An exposed phenylalanine on a β-strand marked the site on this target, a PH domain-containing protein. A tyrosine-bearing loop followed it, and acidic and basic side chains lay nearby.

Target sequence: MIPTPLHEAPATDSVLLSFDGRVLEVFGYVDAARYHIWEEPRLEFRPGRSRRLTITTKHGRRHSILYDPHRLVGLQALADRLARSRPEGSER

Starting sequence of the 71-residue minibinder: MKARLLLRSFRRFFRRSLPEIRRSGEEREEYKRMFRRWREFILRQAAKEGLEEEIAREMREDFREFFGEDL

The two are predicted to dock like this:
């Protein structure tokens, strides 16, 4: 089944992010959230010791989660996929 | 333990979403796909805890409750 690409990236054993080209989903212990691509969700990783990423949208919604350091590469790949999927206004 | 916490969050989400699920059509089908995706994630954790069959059975009942259909 190509090209129905679903990109899954766990942040921890108990937090999953997934993106199907249209909707970013975040599922974990506390709550679940959905962000449609027209909201332009972005993953922001804090430099340094903090092991937190923040999902923000162009409308100011914010959702912060913790992640395991060894999962960072997969999460960055998801962030790149989100960036490639944004409509006009994609930042560099 | 972890699987049951995930299941609690899962059930809370779907119960809050019942109005959208009841509308039928595209939104209902999106919720079914989401159910199946998160179910696989939950069951992977449940397997590590020796709870896979028990939680799979509970989630089949959850699907019937939320969608009125068999999984």
């Amino acid at each position: 089944m190509i090209p129905t690409p679903l990109h899954e990236a766990p942040a921890t054993d108990s937090v999953l992010l997934s993106f199907d080209g249209r909707v970013l989903e975040v599922f974990g212990y506390v709550d679940a959230a959905r962000y449609h691509i027209w909201e332009e969700p972005r993953l922001e990783f804090r430099p340094g010791r903090s092991r937190r990423l923040t999902i923000t949208t162009k409308h100011g919604r914010r959702h912060s989660i913790l992640y395991d350091p060894h999962r960072l590469v997969g999460l960055q790949a998801l962030a790149d996929r989100l960036a490639r999927s944004r409509p006009e206004g994609s930042e560099r | 333990m972890k699987a049951r916490l995930l299941l609690r969050s899962f059930r809370r989400f779907f119960r809050r979403s019942l109005p959208e699920i009841r509308r039928s059509g595209e939104e209902r089908e999106e919720y079914k796909r989401m159910f199946r995706r998160w179910r696989e994630f939950i069951l992977r954790q449940a397997a590590k805890e020796g709870l896979e069959e028990e939680i799979a059975r509970e989630m089949r009942e959850d699907f019937r409750e939320f969608f009125g259909e068999d999984l």

All structures and binding effects here came from computational prediction, and none was measured. Two binder helices faced the site, with helix 1 along the target's Phe27–Ala32 stretch and helix 2 across its strands. Each variant added binder mutations to the reference, meaning the best design up to that point, and was compared with it.

## Variant 1

p.Phe41Val + p.Lys48His made predicted binding much weaker. In helix 2, Phe41 had rested on the target's Ser14, Val15, Leu16 and Phe27, while Lys48 only grazed target Asp13. The variant could not be placed reliably, so its contacts were unknown. Valine was plausibly too short to cover the phenyl ring's patch.

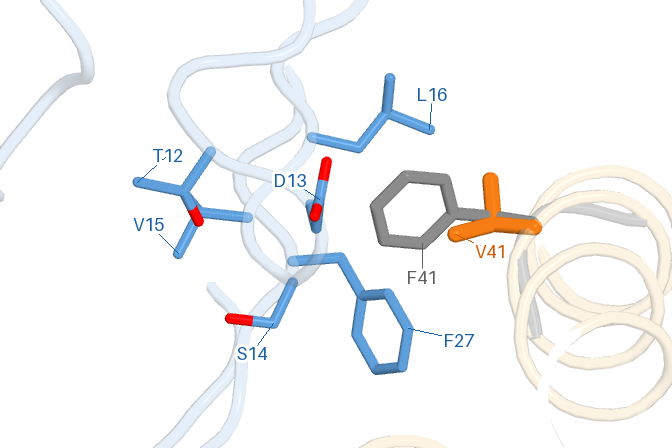
p.Phe41Val overlaid on the reference pose near target Val15, Leu16 and Phe27, with the old side chain gray, the new one orange and target residues blue. Throughout, dashed lines are the polar contacts of just the one model drawn; only those that persist from model to model count as bonds in the text.

## Variant 2

p.Trp38Phe + p.Phe41Arg came out as a loss for predicted binding. Trp38 in helix 2 had hydrogen-bonded to target Glu25 and lain against Phe27 and Ala32. Phenylalanine lacked that donor, and arginine would have brought a charge to the largely nonpolar patch under position 41. No dependable binding geometry emerged to test either explanation.

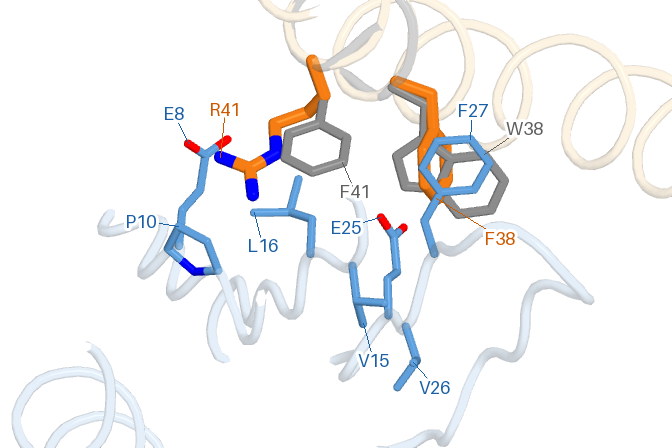
p.Trp38Phe and p.Phe41Arg overlaid on the reference pose near target Leu16, Glu25 and Phe27.

## Variant 3

The modelled interaction of the p.Met34Leu + p.Trp38Ile variant lost strength against the reference. Met34 in helix 2 had lain along the target's Glu25 and Arg34, beside the binder's Trp38. Shortening both neighbors may have left too little to cover the strands, though the variant's placement was uncertain.

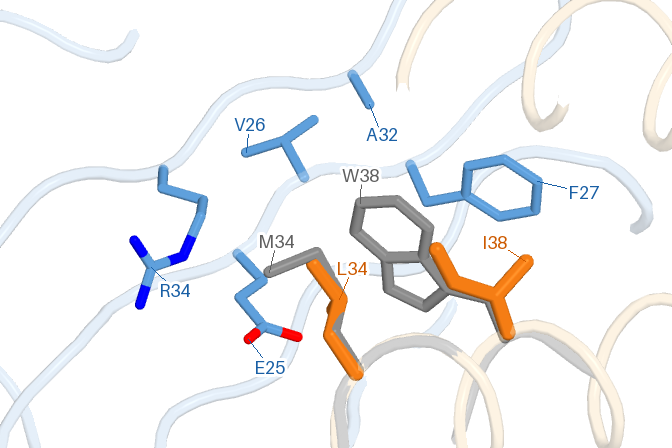
p.Met34Leu and p.Trp38Ile overlaid on the reference pose near target Glu25, Phe27 and Arg34.

## Variant 4

Calculations indicated that p.Leu5Arg + p.Trp38Ile favored complex formation. Arg5 in helix 1 lay against target Tyr29, as leucine had; arginine can suit an exposed ring by offering both aliphatic length and a cation. Ile38 kept the contact with target Phe27 but gave up Glu25 and Ala32.

The contacts did not explain the gain, but the tryptophan's hydrogen bond was evidently dispensable here. Since Ile38 also appeared in variant 3, its partner mutation seemed to matter. Both mutations entered the reference.

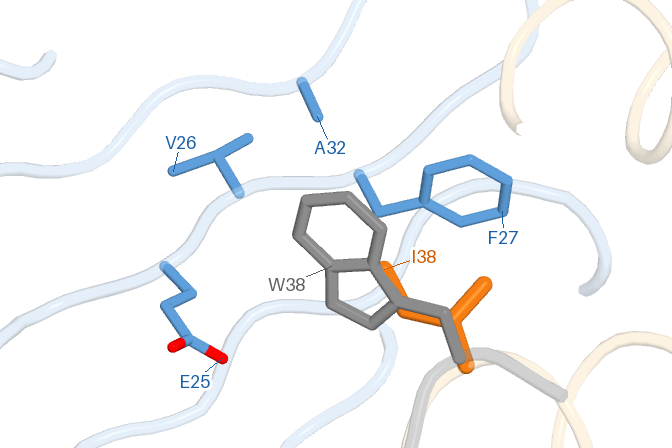
p.Trp38Ile beside target Glu25, Val26, Phe27 and Ala32.

## Variant 5

For p.Leu6Ile + p.Ser9Thr, predicted affinity fell sharply. In the reference's helix 1, Leu6 fitted against the target's Ser14, Phe27, Gly28 and Tyr29, and Ser9 hydrogen-bonded to the backbone of Gly28, Tyr29 and Asp31. Both replacements branch at the β-carbon, which may have crowded this close approach to the loop. The prediction settled on no trustworthy arrangement.

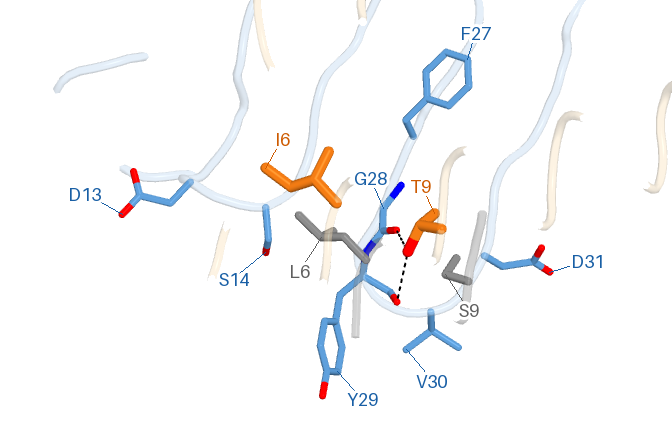
p.Leu6Ile and p.Ser9Thr at target Phe27, Gly28, Tyr29 and Asp31.

## Variant 6

p.Arg12Trp + p.Phe41Val weakened predicted binding greatly. Arg12 in helix 1 had donated a hydrogen bond to the backbone of target Val30, a reach the rigid indole might not have matched. Valine again replaced the ring spanning target Asp13 to Leu16 and Phe27. With the complex poorly defined, either change could have been responsible.

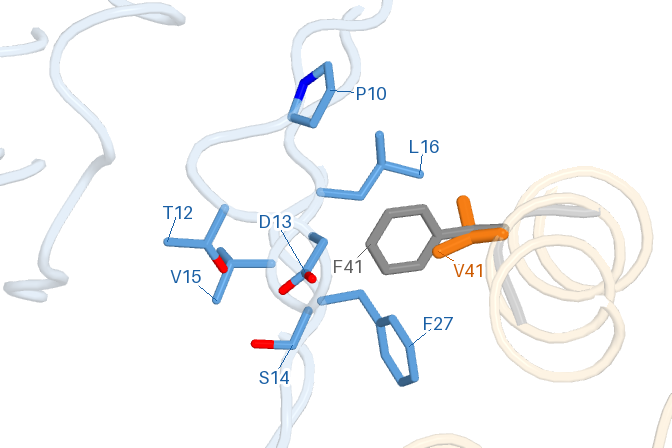
p.Phe41Val overlaid on the reference pose near target Asp13 to Leu16 and Phe27.

## Variant 7

p.Lys2Arg + p.Phe41Met amounted to a large loss for computed binding. Lys2 in helix 1 had leaned on target Tyr29, and arginine preserved its charge. Methionine kept position 41 hydrophobic but swapped a flat ring for a flexible chain. The variant found no reliable placement, hinting that hydrophobicity alone was insufficient there.

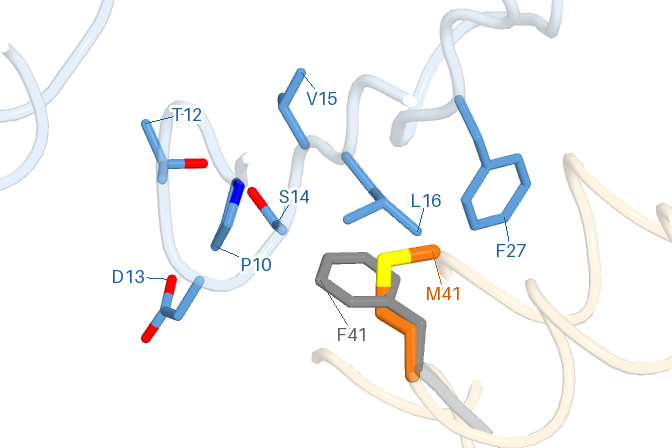
p.Phe41Met overlaid on the reference pose near target Val15, Leu16 and Phe27.

## Variant 8

With p.Arg5Leu + p.Phe13Val, the modelled interaction lost a great deal of strength. The first mutation restored the original leucine at the position facing target Tyr29. The second shortened a helix 1 side chain that had reached target Ala32. Valine may have left a gap, but the pose was doubtful and the reversion could also have contributed.

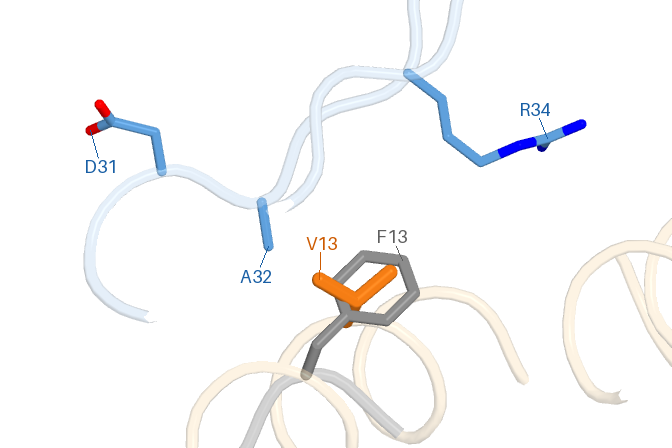
p.Phe13Val near target Asp31, Ala32 and Arg34.

## Variant 9

Calculations indicated that p.Arg16Glu + p.Tyr31Arg strongly disfavored complex formation. Arg16 in helix 1 had formed a salt bridge with target Asp31, and Tyr31 in helix 2 had rested on target Arg34. Each mutation put a like charge opposite the former partner. Repulsion was a reasonable inference, though no credible pose showed it.

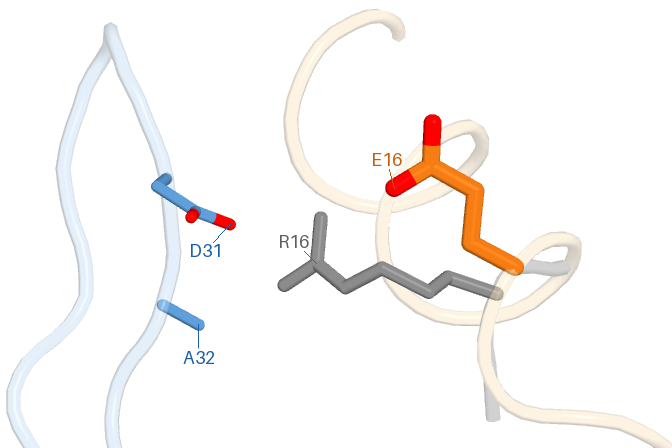
p.Arg16Glu overlaid on the reference pose near target Asp31 and Ala32.

## Variant 10

Expected affinity dropped steeply for p.Leu6Ile + p.Tyr31Asp. Isoleucine again changed the shape presented to the target's Phe27–Tyr29 stretch. Aspartate might have paired with target Arg34, but it lacked the nonpolar surface that tyrosine had laid against that side chain. The binding geometry remained unresolved.

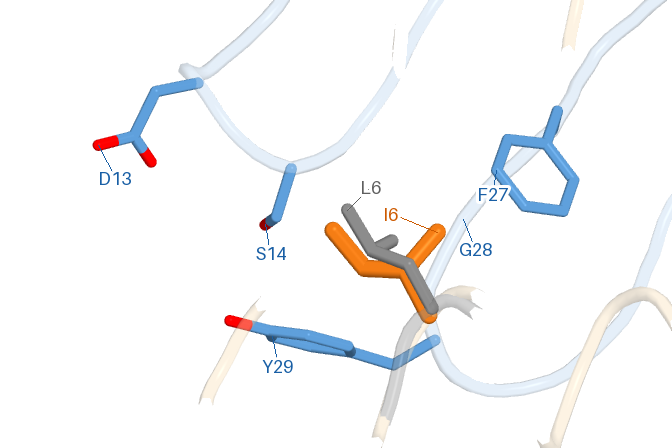
p.Leu6Ile overlaid on the reference pose near target Ser14, Phe27, Gly28 and Tyr29.

## Variant 11

p.Glu30Ser + p.Glu40Arg made predicted binding much stronger. Both positions lay in helix 2. Glu30 had formed salt bridges with the target's Arg22 and Arg34, whereas Ser30 made a hydrogen bond to Arg34. Glu40 had no lasting partner, whereas Arg40 paired with target Glu8.

Other binder acids took over the arginines: Glu26 paired with target Arg22, and Glu27 paired with target Arg34 and hydrogen-bonded to His36. The gain may have reflected this wider network as well as the new bridge to Glu8. Both mutations were carried forward.

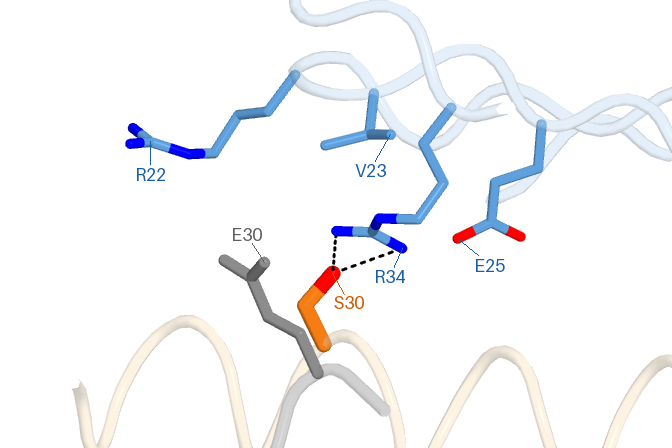
p.Glu30Ser near target Arg22, Glu25 and Arg34.

## Variant 12

p.Leu6Phe + p.Arg16Asp registered as a large loss for predicted binding. Phe6 touched the same target residues as leucine. Asp16, however, lost the salt bridge to target Asp31, and the binder's Arg12 lost its hydrogen bond to the Val30 backbone. This pointed to a loosened hold on the loop, although a cost from the larger ring could not be excluded.

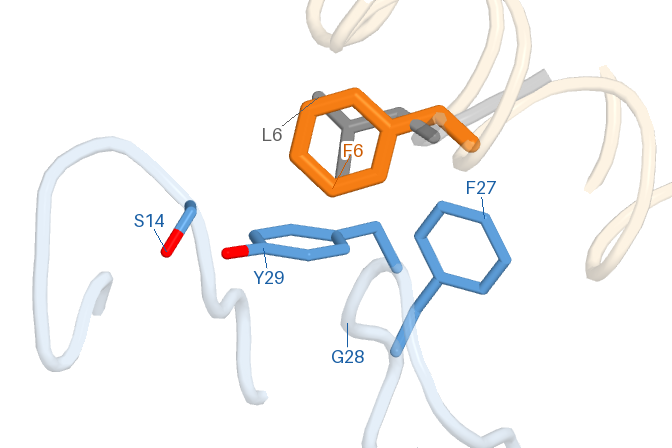
p.Leu6Phe against target Ser14, Phe27, Gly28 and Tyr29.

## Variant 13

The computed interaction of p.Arg33Tyr + p.Phe41Met was far weaker than the reference's. Arg33 in helix 2 had only brushed target Asp20, so it had little direct contact to lose. As in variant 7, methionine at 41 came with an uncertain placement, making the missing ring the likelier cause.

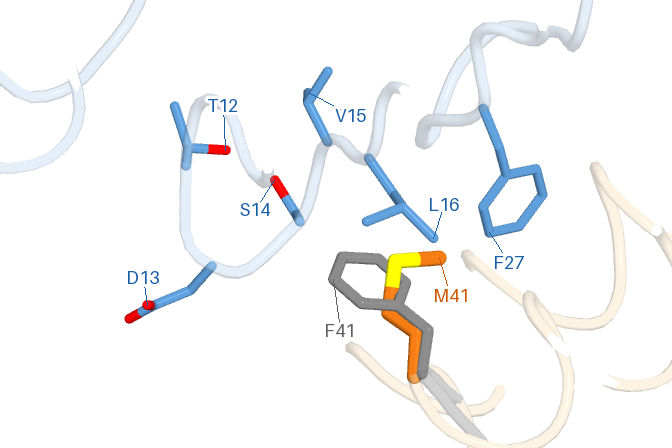
p.Phe41Met overlaid on the reference pose near target Ser14, Val15, Leu16 and Phe27.

## Variant 14

Modelling indicated that p.Glu26Arg + p.Arg37His strongly disfavored complex formation. The binder adopted a different pose, with Arg26 pairing with target Asp20 where glutamate had paired with Arg22. Arg37 in helix 2 had bridged to target Glu25, hydrogen-bonded to Ser18 and touched the target's Leu6 and Glu8. His37 instead lay by target Pro10, Asp13 and Ser14, bonding to the backbone of Thr12 and Asp13. The original charge pairs had probably helped hold the helix in register.

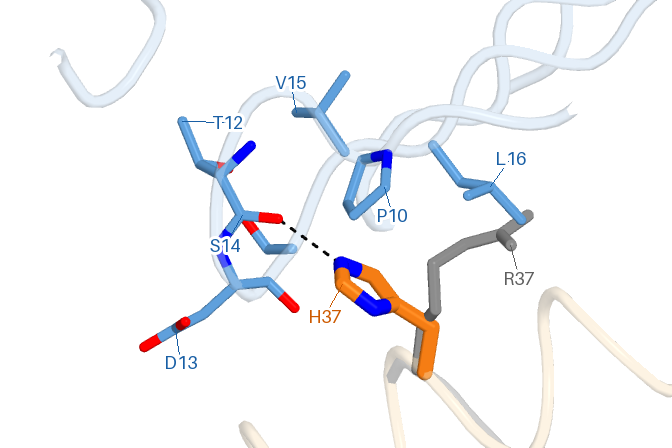
p.Arg37His near target Pro10, Thr12, Asp13 and Ser14, with the old binder overlaid on the new pose.

## Variant 15

For p.Arg16Tyr + p.Phe41Tyr, predicted affinity fell a long way. Tyr41 still touched target Leu16 and Phe27 and added hydrogen bonds to the backbone of Asp13, Ser14 and Val15. Tyr16 had no stable partner, so the bridge to target Asp31 disappeared, and binder Arg12 again released Val30. The new bonds apparently did not compensate, and burying a hydroxyl may have carried its own cost.

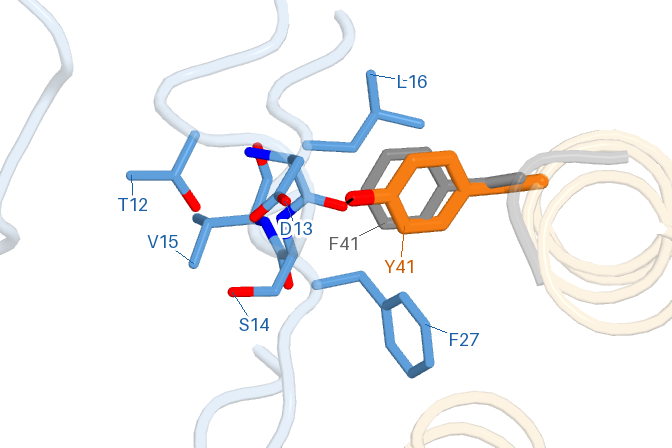
p.Phe41Tyr beside target Asp13 to Leu16 and Phe27.

## Variant 16

p.Phe10Glu + p.Tyr31Leu strengthened predicted binding. Glu10 in helix 1 still touched target Phe27, presumably through its methylene groups, and Leu31 still rested on target Arg34. The binder's Ser9 gained a contact with Phe27. Smaller side chains may have let the helices settle closer, but the contacts changed too little to explain the gain. The pair joined the reference.

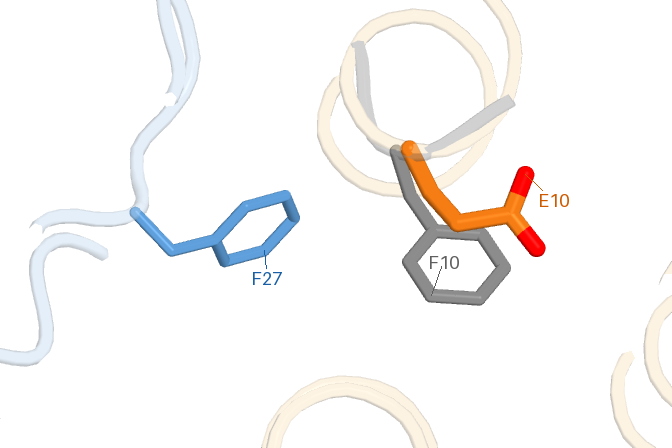
p.Phe10Glu beside target Phe27.

## Variant 17

p.Glu27Asp + p.Phe41Tyr proved a large loss for modelled binding. The binder's Glu27 had reached both Arg34 and His36 of the target, and aspartate, one methylene shorter, may have fallen short. Tyrosine at 41 again added a hydroxyl to a closely fitted ring. No convincing pose was available to separate these effects.

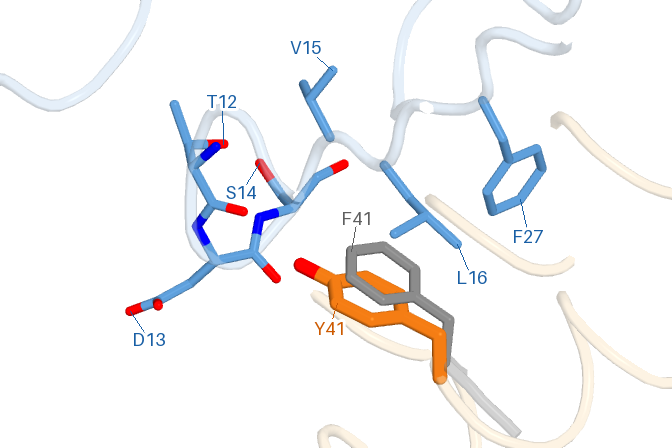
p.Phe41Tyr overlaid on the reference pose near target Val15, Leu16 and Phe27.

## Variant 18

The predicted interaction of p.Phe13Tyr + p.Ile38Tyr lost much of the reference's strength. Tyr13 kept phenylalanine's contacts with target Ala32 and Arg34. Tyr38 retained Phe27 and added Ala32, while binder Arg37 gained a contact with target Glu8. These contacts did not account for the loss, though neither new hydroxyl found a hydrogen-bond partner on the target.

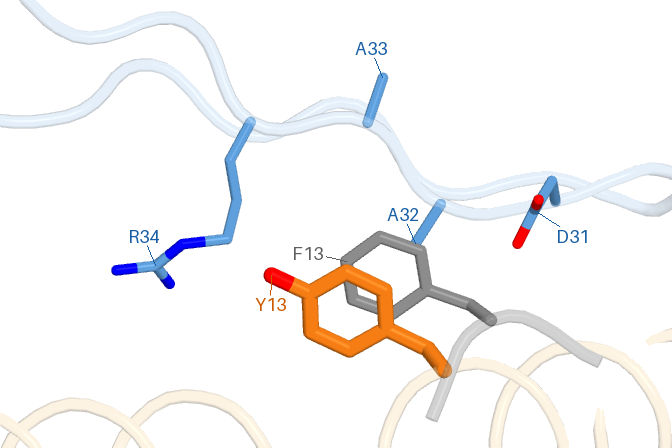
p.Phe13Tyr near target Asp31, Ala32, Ala33 and Arg34.

## The resulting design

Variant 16 was the best overall, with a confidently modelled interface and far better predicted binding than the start. It carried p.Leu5Arg + p.Phe10Glu + p.Glu30Ser + p.Tyr31Leu + p.Trp38Ile + p.Glu40Arg.

Its sequence: MKARRLLRSERRFFRRSLPEIRRSGEERESLKRMFRRIRRFILRQAAKEGLEEEIAREMREDFREFFGEDL

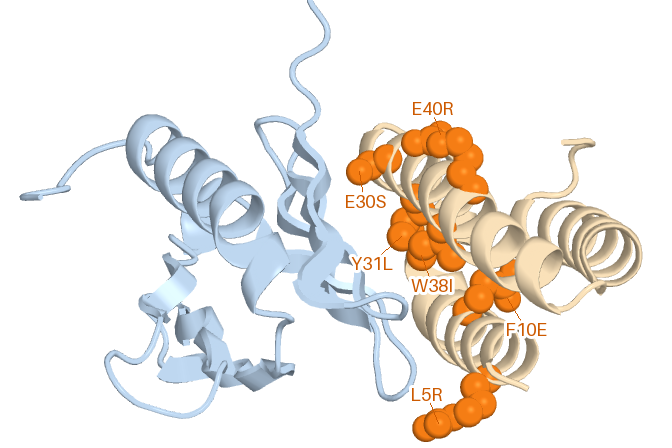
The whole final complex, with the target pale blue, the binder pale orange and side chains that differ from the start as orange spheres.

## What the predictions favored

Because mutations came in pairs, preferences at single positions remained inferences. The predictions favored a mostly nonpolar cover for target Phe27, built from the binder's Leu6, Ile38, Phe41 and Ile42. Phenylalanine at 41 was the most consistent preference, as every variant with valine, arginine, methionine or tyrosine there fared worse. Phe13 and Met34 were also best retained, and leucine suited position 31.

Along the target's Gly28–Asp31 loop, the favored binder had long basic side chains at 2 and 5 against Tyr29, a small hydrogen-bonding serine at 9, and arginines at 12 and 16 for the Val30 backbone and Asp31. On helix 2, it had glutamates at 26 and 27 for target Arg22, Arg34 and His36, serine at 30, and arginines at 37 and 40 for target Glu25 and Glu8.

The predictions argued against breaking those helix 2 charge pairs, replacing binder Arg16, introducing β-branching at 6 or 9, and placing a charge at 31. They also gave no reason to add aromatic bulk, since designs improved while losing rings at 10, 31 and 38.